The target was a bacterial L-dopachrome isomerase.

Target sequence: MPFIKVQTNQKVKKEEELLKKLSAEMAEQLGKPESYIMTALEAELKMTFGGSTEKTAFIEVKSIGLKQSMTEELSQFICEFMEKELEIEQDRIYIEFADAPGAMWGWDGGTF

Starting minibinder, 94 residues: PSEIQLGLIEKALIKFDILRKAKGKEEFKRTLREVLEIAAEYYAEEGIEANFDGYSLAEKEFEVAKFYLIISKHEDLLSEEYLELLEDFNDDMF

Backbone model:
Amino acid sequence: MPFIKVQTNQKVKKEEELLKKLSAEMAEQLGKPESYIMTALEAELKMTFGGSTEKTAFIEVKSIGLKQSMTEELSQFICEFMEKELEIEQDRIYIEFADAPGAMWGWDGGTF
Amino acid sequence: PSEIQLGLIEKALIKFDILRKAKGKEEFKRTLREVLEIAAEYYAEEGIEANFDGYSLAEKEFEVAKFYLIISKHEDLLSEEYLELLEDFNDDMF
Repeated sequence: MPFIKVQTNQKVKKEEELLKKLSAEMAEQLGKPESYIMTALEAELKMTFGGSTEKTAFIEVKSIGLKQSMTEELSQFICEFMEKELEIEQDRIYIEFADAPGAMWGWDGGTF
Repeated sequence: PSEIQLGLIEKALIKFDILRKAKGKEEFKRTLREVLEIAAEYYAEEGIEANFDGYSLAEKEFEVAKFYLIISKHEDLLSEEYLELLEDFNDDMF
């Protein structure tokens, strides 16, 4: 039941297309059915990084069973994705990875 | 759950382990169907008629997630080996 949220100060011309592409590619990277993946985008935010308003993004990746051993490859993939799609330099991208126990993940009136 | 339903839970957990390890789309879809057949039997013990024929792949995947949630409410009834299957499926599939 992964959730990937993108926050950026950049304008995104084809927001739905970006989110669908991110959803499909993250399903592959996480090894989970795309049916269980949620993606969200907040674009044109007021953001700074290092005191600068240049192009930047903050990504949250939340998933059940997200192991530390996965995070370096996911970081590389996400940074390359954001650079290709939004022209954001990789050194101006923060990613927070959050592992959740199933019991802390709610869906359909229950938890996992 | 009834004694019949507990046996169906254990059978489902074995199938969950196969599902998360599935090699390719054909094995995945076959095992998914088998899990839902077990779910239909479980629901029948409560007098609930369920038929998943004609469901899309996505709809079947969510029906498996619903059945998992039901099973997880009864984890206090499971031996350690079955609890491990429950946890492994959660980590790999959700």

All structures and binding outcomes described here were predicted from modeled interfaces, and none was measured.

The first mutant carried S72N in helix 3 of the binder, where Ser72 only grazed target Thr111. This variant was predicted to bind more tightly than its parent, the starting design. Asn72 formed a hydrogen bond to the backbone of target Phe112, probably because the longer amide could reach a main-chain group that the serine hydroxyl could not. The mutant became the parent.

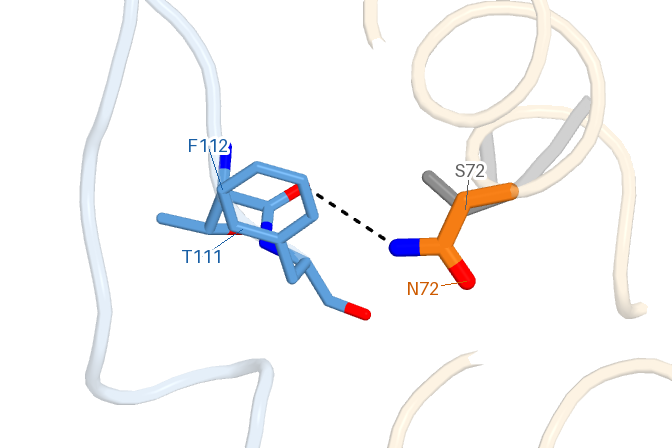
The S72N edit beside target Thr111 and Phe112, with the old side chain in gray, the new one in orange and target residues in blue. Each close-up shows one of several predicted models, with close polar atoms joined by dashes; the text follows the consensus of the predictions, so the two can differ.

The edit E61L replaced a helix 3 glutamate that hydrogen-bonded to target Ser35 and lay against target Tyr36, to which its backbone also made a hydrogen bond. Taken on its own, E61L appeared to strongly disfavor binding in the model. The mutant could not be placed reliably on the target and was set aside. Leucine has no polar side-chain atoms, so loss of the bond to Ser35 was a likely cause.

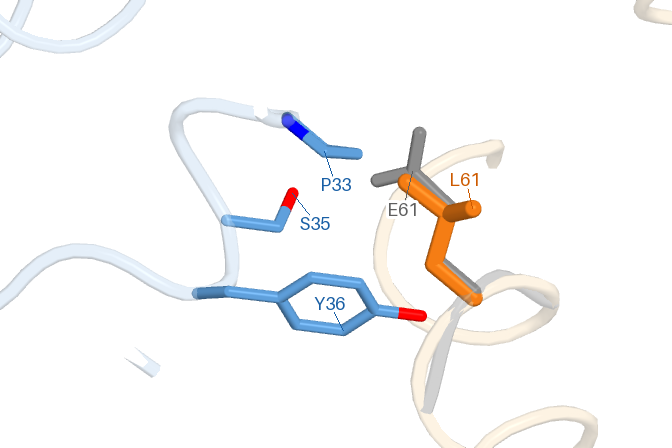
E61L superposed on the parent's pose, with target Pro33, Ser35 and Tyr36.

The next mutant combined L69K and M93D. Binder Leu69, in helix 3, rested on target Trp107, Gly110 and Phe112, while Met93, in helix 4, contacted target Pro33. The variant's predicted grip on the target was far looser than before, and the parent was retained. No dependable bound structure emerged. Both edits put a charge where a nonpolar side chain had met the target, which may have carried a desolvation cost, but their effects could not be separated.

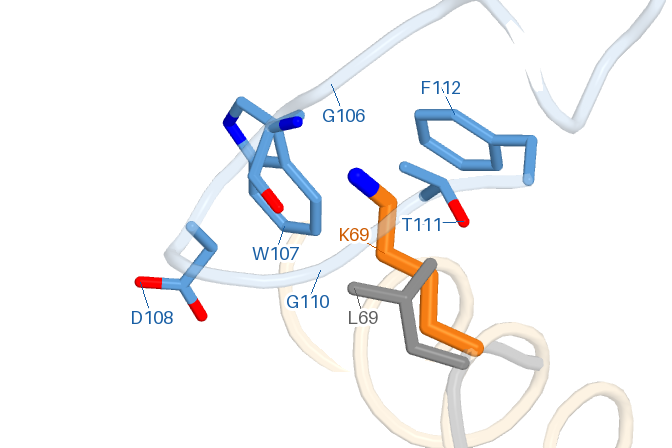
L69K overlaid on the parent's pose, near target Trp107, Asp108, Gly110, Thr111 and Phe112.

F94I altered the binder's C-terminal residue. Phe94 sat against target Met1, Tyr36 and Phe112, and its main chain hydrogen-bonded to target Lys32 and to the backbone of Met1. In silico, the variant's affinity declined sharply relative to the parent. Its position on the target was uncertain, and the edit was dropped. Isoleucine preserves hydrophobicity, which suggested that the site also required the reach and flat face of a phenyl ring.

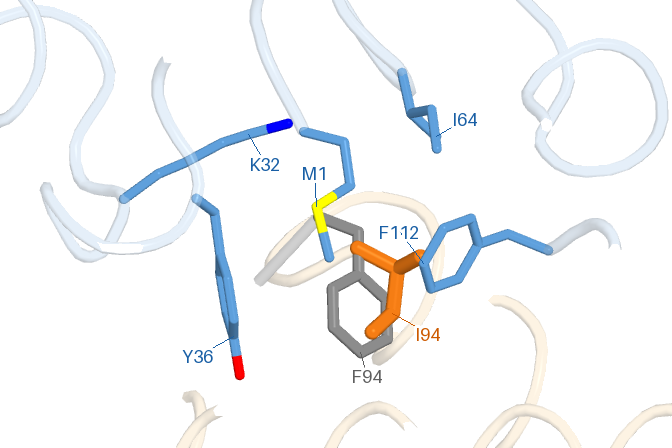
F94I placed on the parent's pose, among target Met1, Lys32, Tyr36, Ile64 and Phe112.

D92R and F94V were introduced together. Asp92, in helix 4, made only marginal contact with target Gly31 and Lys32, whereas Phe94 engaged target Met1, Tyr36 and Phe112. With these edits on the binder, predicted binding was far down against the parent, which was kept. The complex was too uncertain for contacts to be assigned. Valine probably filled too little of the space left by the ring, although a contribution from Arg92, a positive charge near target Lys32, could not be excluded.

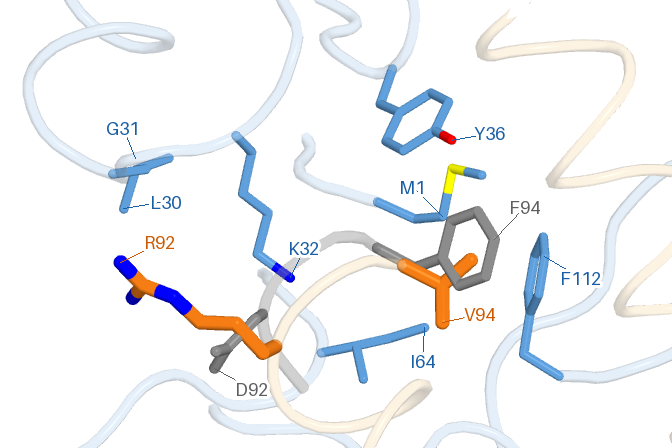
F94V and D92R, with target residues including Met1, Gly31, Lys32, Tyr36 and Phe112.

L69F exchanged the leucine lying on target Trp107, Gly110 and Phe112 for an aromatic residue. Our calculations indicated that the edit strongly disfavored complex formation. No credible binding mode was found, and the parent stood. Since the side chain remained nonpolar, the likelier problem was shape: a larger, rigid ring may not have fitted where leucine did.

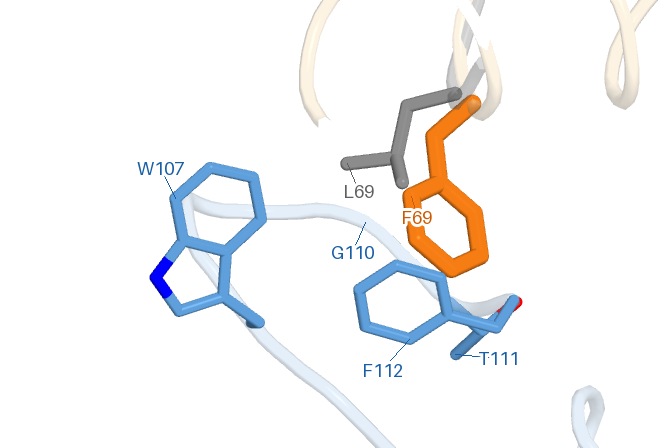
L69F superposed on the parent's pose, with target Trp107, Gly110, Thr111 and Phe112.

Another mutant paired E61Y with D91N. Binder Glu61 hydrogen-bonded to target Ser35 and contacted Tyr36; Asp91, in helix 4, touched target Gly65 and bonded through its backbone to target Lys32. This variant was predicted to bind much less tightly than the parent and was not carried forward. It adopted no well-defined position on the target. The result resembled that of E61L and was consistent with loss of the Glu61 carboxylate, though this mutant alone could not distinguish the two edits.

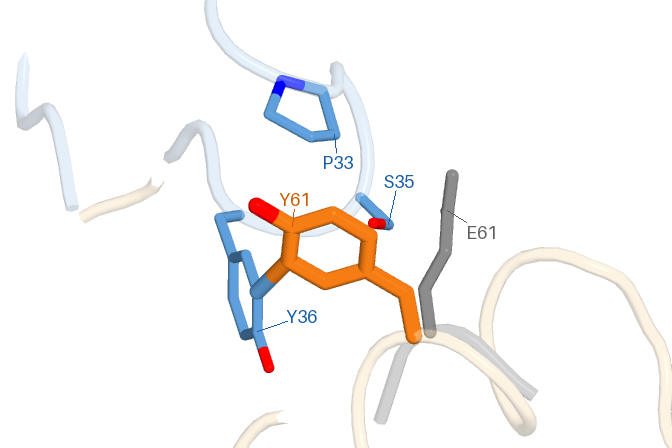
The E61Y edit beside target Pro33, Ser35 and Tyr36.

N90D changed a helix 4 asparagine whose side chain hydrogen-bonded to the backbone of target Phe112. Considered alone, the edit appeared highly unfavorable to modeled binding. It yielded no trustworthy complex and was discarded. Aspartate is nearly the same size as asparagine, so charge was the more plausible cause. Phe112 ends the target chain, and a carboxylate would be poorly suited to the oxygen atoms of that terminus.

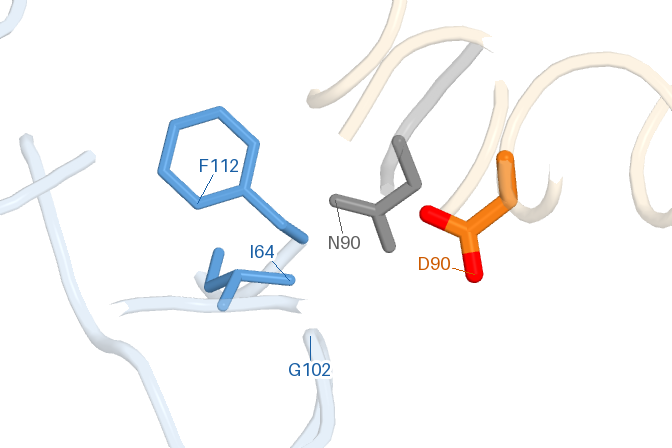
The N90D edit with target Ile64, Gly102 and Phe112.

D91Q and M93Q placed two glutamines in helix 4, where Asp91 had contacted target Lys32 and Gly65, and Met93 had leaned on target Pro33. The variant's computed grip was looser than before, so the parent was unchanged. Gln91 hydrogen-bonded to the backbone of Gly65 but lacked the main-chain bond to Lys32, while Gln93 still met Pro33. Elsewhere, binder Tyr68 lost a hydrogen bond to the backbone of target Phe112. The lost bonds, or a polar amide against the proline ring, may have outweighed the new contact.

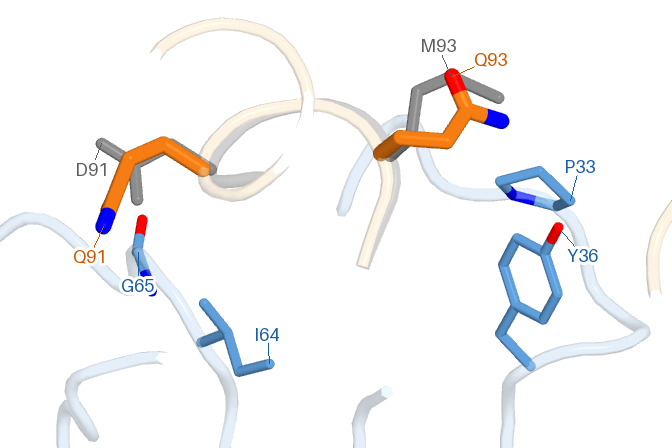
D91Q and M93Q with target Pro33, Tyr36, Ile64 and Gly65.

E61M was combined with D92Y, replacing both the glutamate that engaged target Ser35 and Tyr36 and the aspartate that skirted target Gly31 and Lys32. In silico, affinity fell far below that of the parent, and neither edit was kept. The bound arrangement could not be resolved with confidence. Methionine approximates the length of glutamate but not its hydrogen bonding, which could account for the result; the effect of Tyr92 was not isolated.

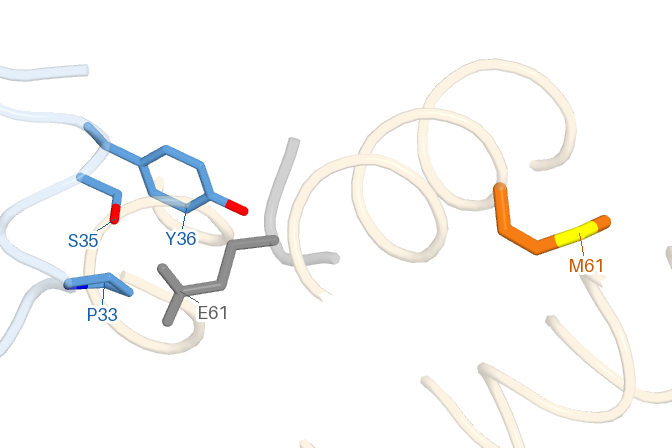
E61M overlaid on the parent's pose, beside target Pro33, Ser35 and Tyr36.

E61I put a β-branched residue in place of the same glutamate, the partner of target Ser35 and Tyr36. With E61I on the binder, computed binding was steeply down from the parent. The model gave no reliable placement, and the edit was rejected. As with leucine, nonpolar surface near Tyr36 apparently could not substitute for a polar bond to Ser35.

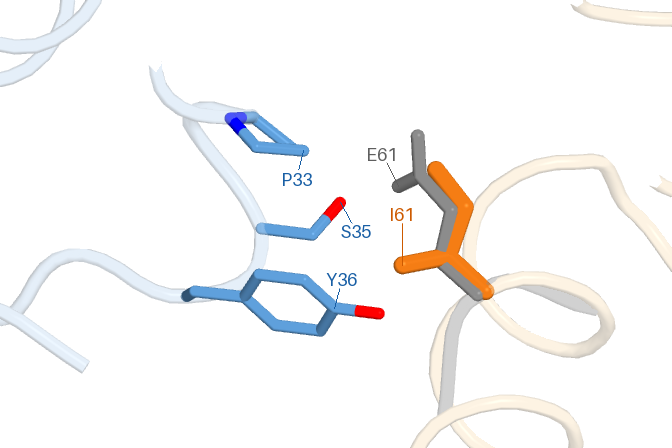
E61I placed on the parent's pose, with target Pro33, Ser35 and Tyr36.

F94R substituted arginine for the terminal phenylalanine that nestled among target Met1, Tyr36 and Phe112. The calculations indicated that this edit heavily disfavored association with the target, and the parent was retained. No new contacts could be stated with confidence. A flexible, cationic side chain was presumably a poor match for a largely nonpolar site bordered by target Lys32.

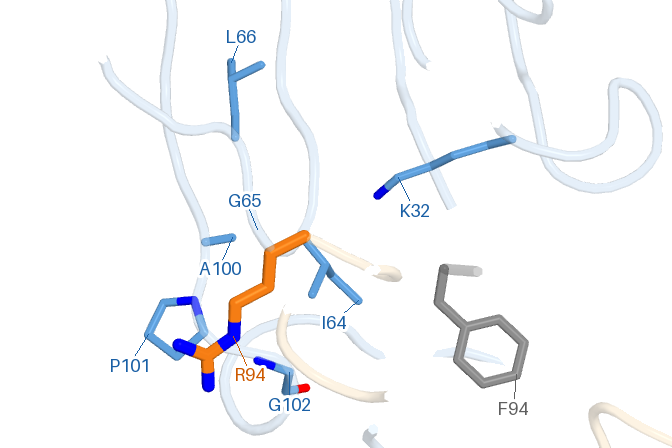
F94R superposed on the parent's pose, with target residues including Lys32, Ile64, Gly65 and Pro101.

D91N was then examined singly. Asp91 lay against target Gly65, with its backbone hydrogen-bonded to target Lys32. The D91N variant was predicted to bind more tightly than the parent and replaced it. Asn91 made the same contacts, so these did not explain the gain; a neutral side chain of similar size may simply have been cheaper to desolvate. The result also pointed to E61Y as the damaging edit in the earlier pairing with D91N.

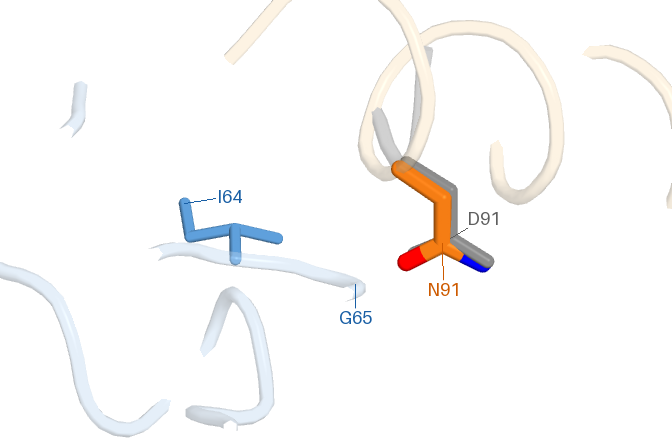
The D91N edit beside target Ile64 and Gly65.

On the parent now carrying S72N and D91N, F28Y and M93V were made together. Binder Phe28, in helix 2, only brushed target Pro33, against which Met93 also rested. Taken as a pair, the edits appeared to favor binding in the model, and both were carried forward. Tyr28 remained peripheral, whereas Val93 contacted target Tyr36 as well as Pro33. The added nonpolar contact offered a plausible explanation, but neither edit was tested alone.

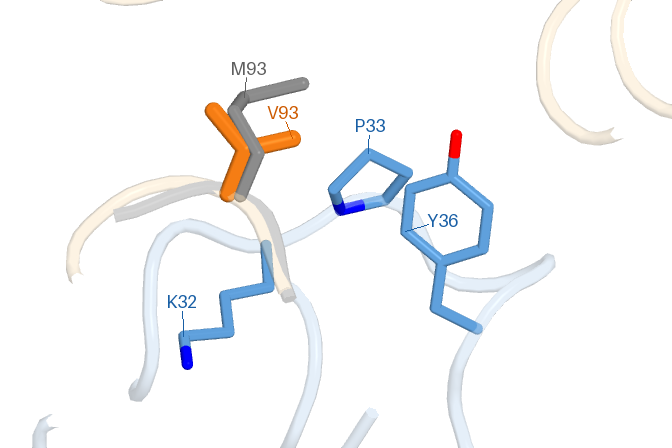
The M93V edit with target Lys32, Pro33 and Tyr36.

E61Y and F62N altered adjacent residues of helix 3. In this parent, Glu61 lay against target Pro33, Ser35 and Tyr36 with its hydrogen bonds intact, and Phe62 contacted target Ser35, Tyr36 and Trp107. The variant's modeled hold on the target was much looser than before. It had no convincing docked structure and was abandoned. Removing the carboxylate and the neighboring ring together probably cost both polar and aromatic interactions, in unknown proportions.

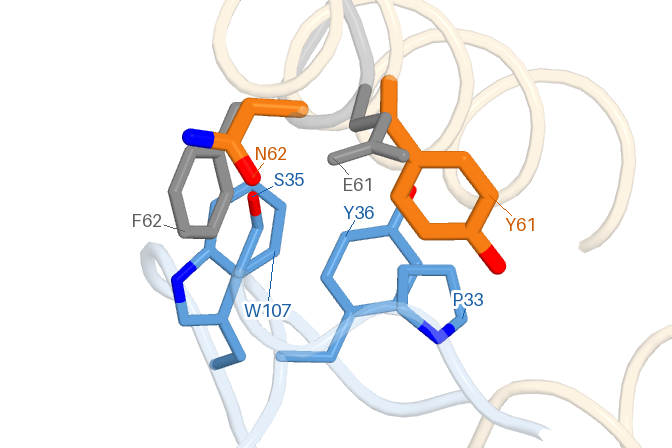
E61Y and F62N overlaid on the parent's pose, with target Pro33, Ser35, Tyr36 and Trp107.

N90A shortened the asparagine that hydrogen-bonded to the backbone of target Phe112. In silico, the variant's affinity improved over the parent, and it became the new parent. Ala90 lacked that bond and only lightly touched target Lys32 and Ile64, while binder Ala65 lost its contact with target Tyr36. The contacts therefore did not account for the improvement. One possibility was that space at position 90 was limited, and that a small, neutral residue fitted more comfortably than the amide.

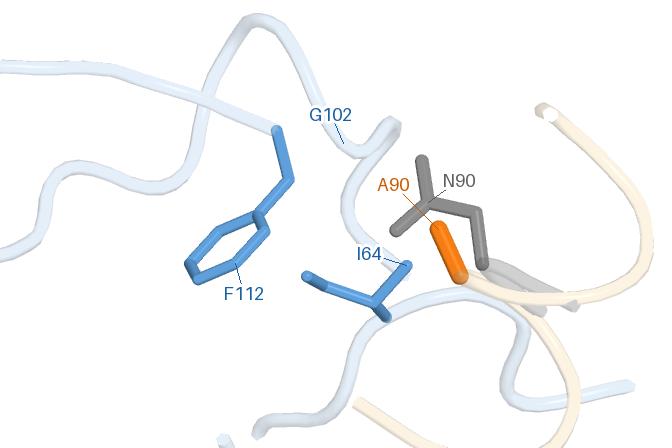
The N90A edit beside target Ile64, Gly102 and Phe112.

A90L enlarged the newly introduced alanine, which had scarcely reached target Lys32 and Ile64. With A90L on the binder, predicted binding was far down against the parent, so alanine was kept. Leu90 pressed against target Ile64, Gly102 and Phe112, but binder Val93 no longer contacted target Tyr36. The bulkier side chain may have pushed the end of helix 4 out of position, gaining local contacts at the expense of the wider fit.

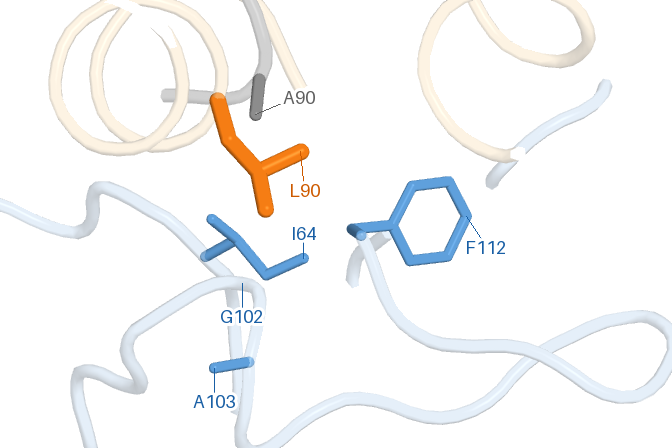
The A90L edit with target Ile64, Gly102, Ala103 and Phe112.

N72Y and N91Y replaced two binder asparagines. In the parent, Asn72 now hydrogen-bonded to the backbone of target Thr111, and Asn91 contacted target Gly65 and, through its main chain, Lys32. Our calculations indicated that the pair strongly disfavored complex formation, and it was not adopted. Tyr72 lay on target Thr111 and Phe112 without the hydrogen bond, while Tyr91 kept the earlier contacts and added target Lys67. Binder Ala65 regained target Tyr36, but Leu69 lost target Thr111. The rings may have shifted the binder as well as costing a polar bond, though neither edit could be singled out.

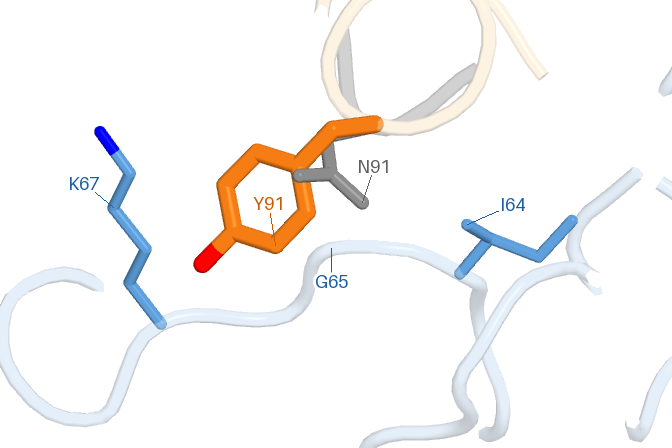
The N91Y edit beside target Ile64, Gly65 and Lys67.

The best design overall carried F28Y, S72N, N90A, D91N and M93V. Its interface was modeled with confidence, and it was predicted to bind far more tightly than the starting design.

Final sequence: PSEIQLGLIEKALIKFDILRKAKGKEEYKRTLREVLEIAAEYYAEEGIEANFDGYSLAEKEFEVAKFYLIINKHEDLLSEEYLELLEDFANDVF

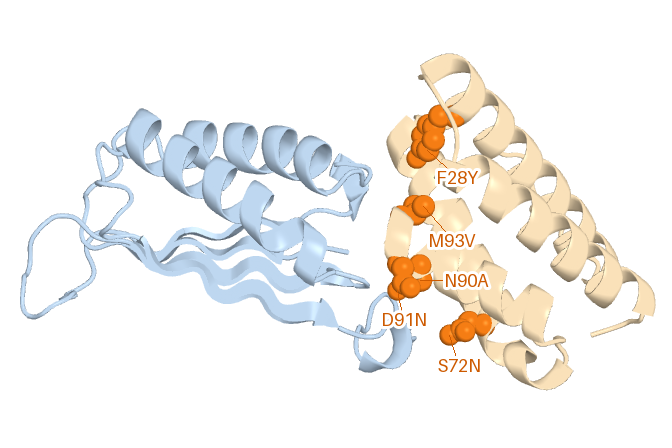
The whole final complex, with the target in pale blue, the binder in pale orange and side chains that differ from the start as orange spheres.

Overall, the predictions favored a binder that covered target Tyr36, Trp107 and Phe112 with closely fitted nonpolar side chains and placed hydrogen bonds around them. On the binder, position 61 called for glutamate, bonded to target Ser35; position 69 for leucine, against target Trp107, Thr111 and Phe112; and position 94 for phenylalanine, among target Met1, Tyr36 and Phe112. Every mutant that altered one of these three was predicted to bind far more weakly, even when one hydrophobic residue replaced another. Binder Phe62, Ala65 and Lys66 also covered target Trp107, and Tyr68 engaged target Phe112, although none of these was varied alone.

Around this core, the predictions favored compact, uncharged binder residues: asparagine at 72 to reach the target backbone, alanine at 90, asparagine at 91 beside target Gly65, and valine at 93 on target Pro33 and Tyr36, the last tested only together with Tyr28. They argued against a negative charge or a bulky side chain at 90, and, on the evidence of paired edits only, against polar residues at 93 and tyrosines at 72 and 91. Additional contacts from larger side chains did not in themselves improve predicted binding.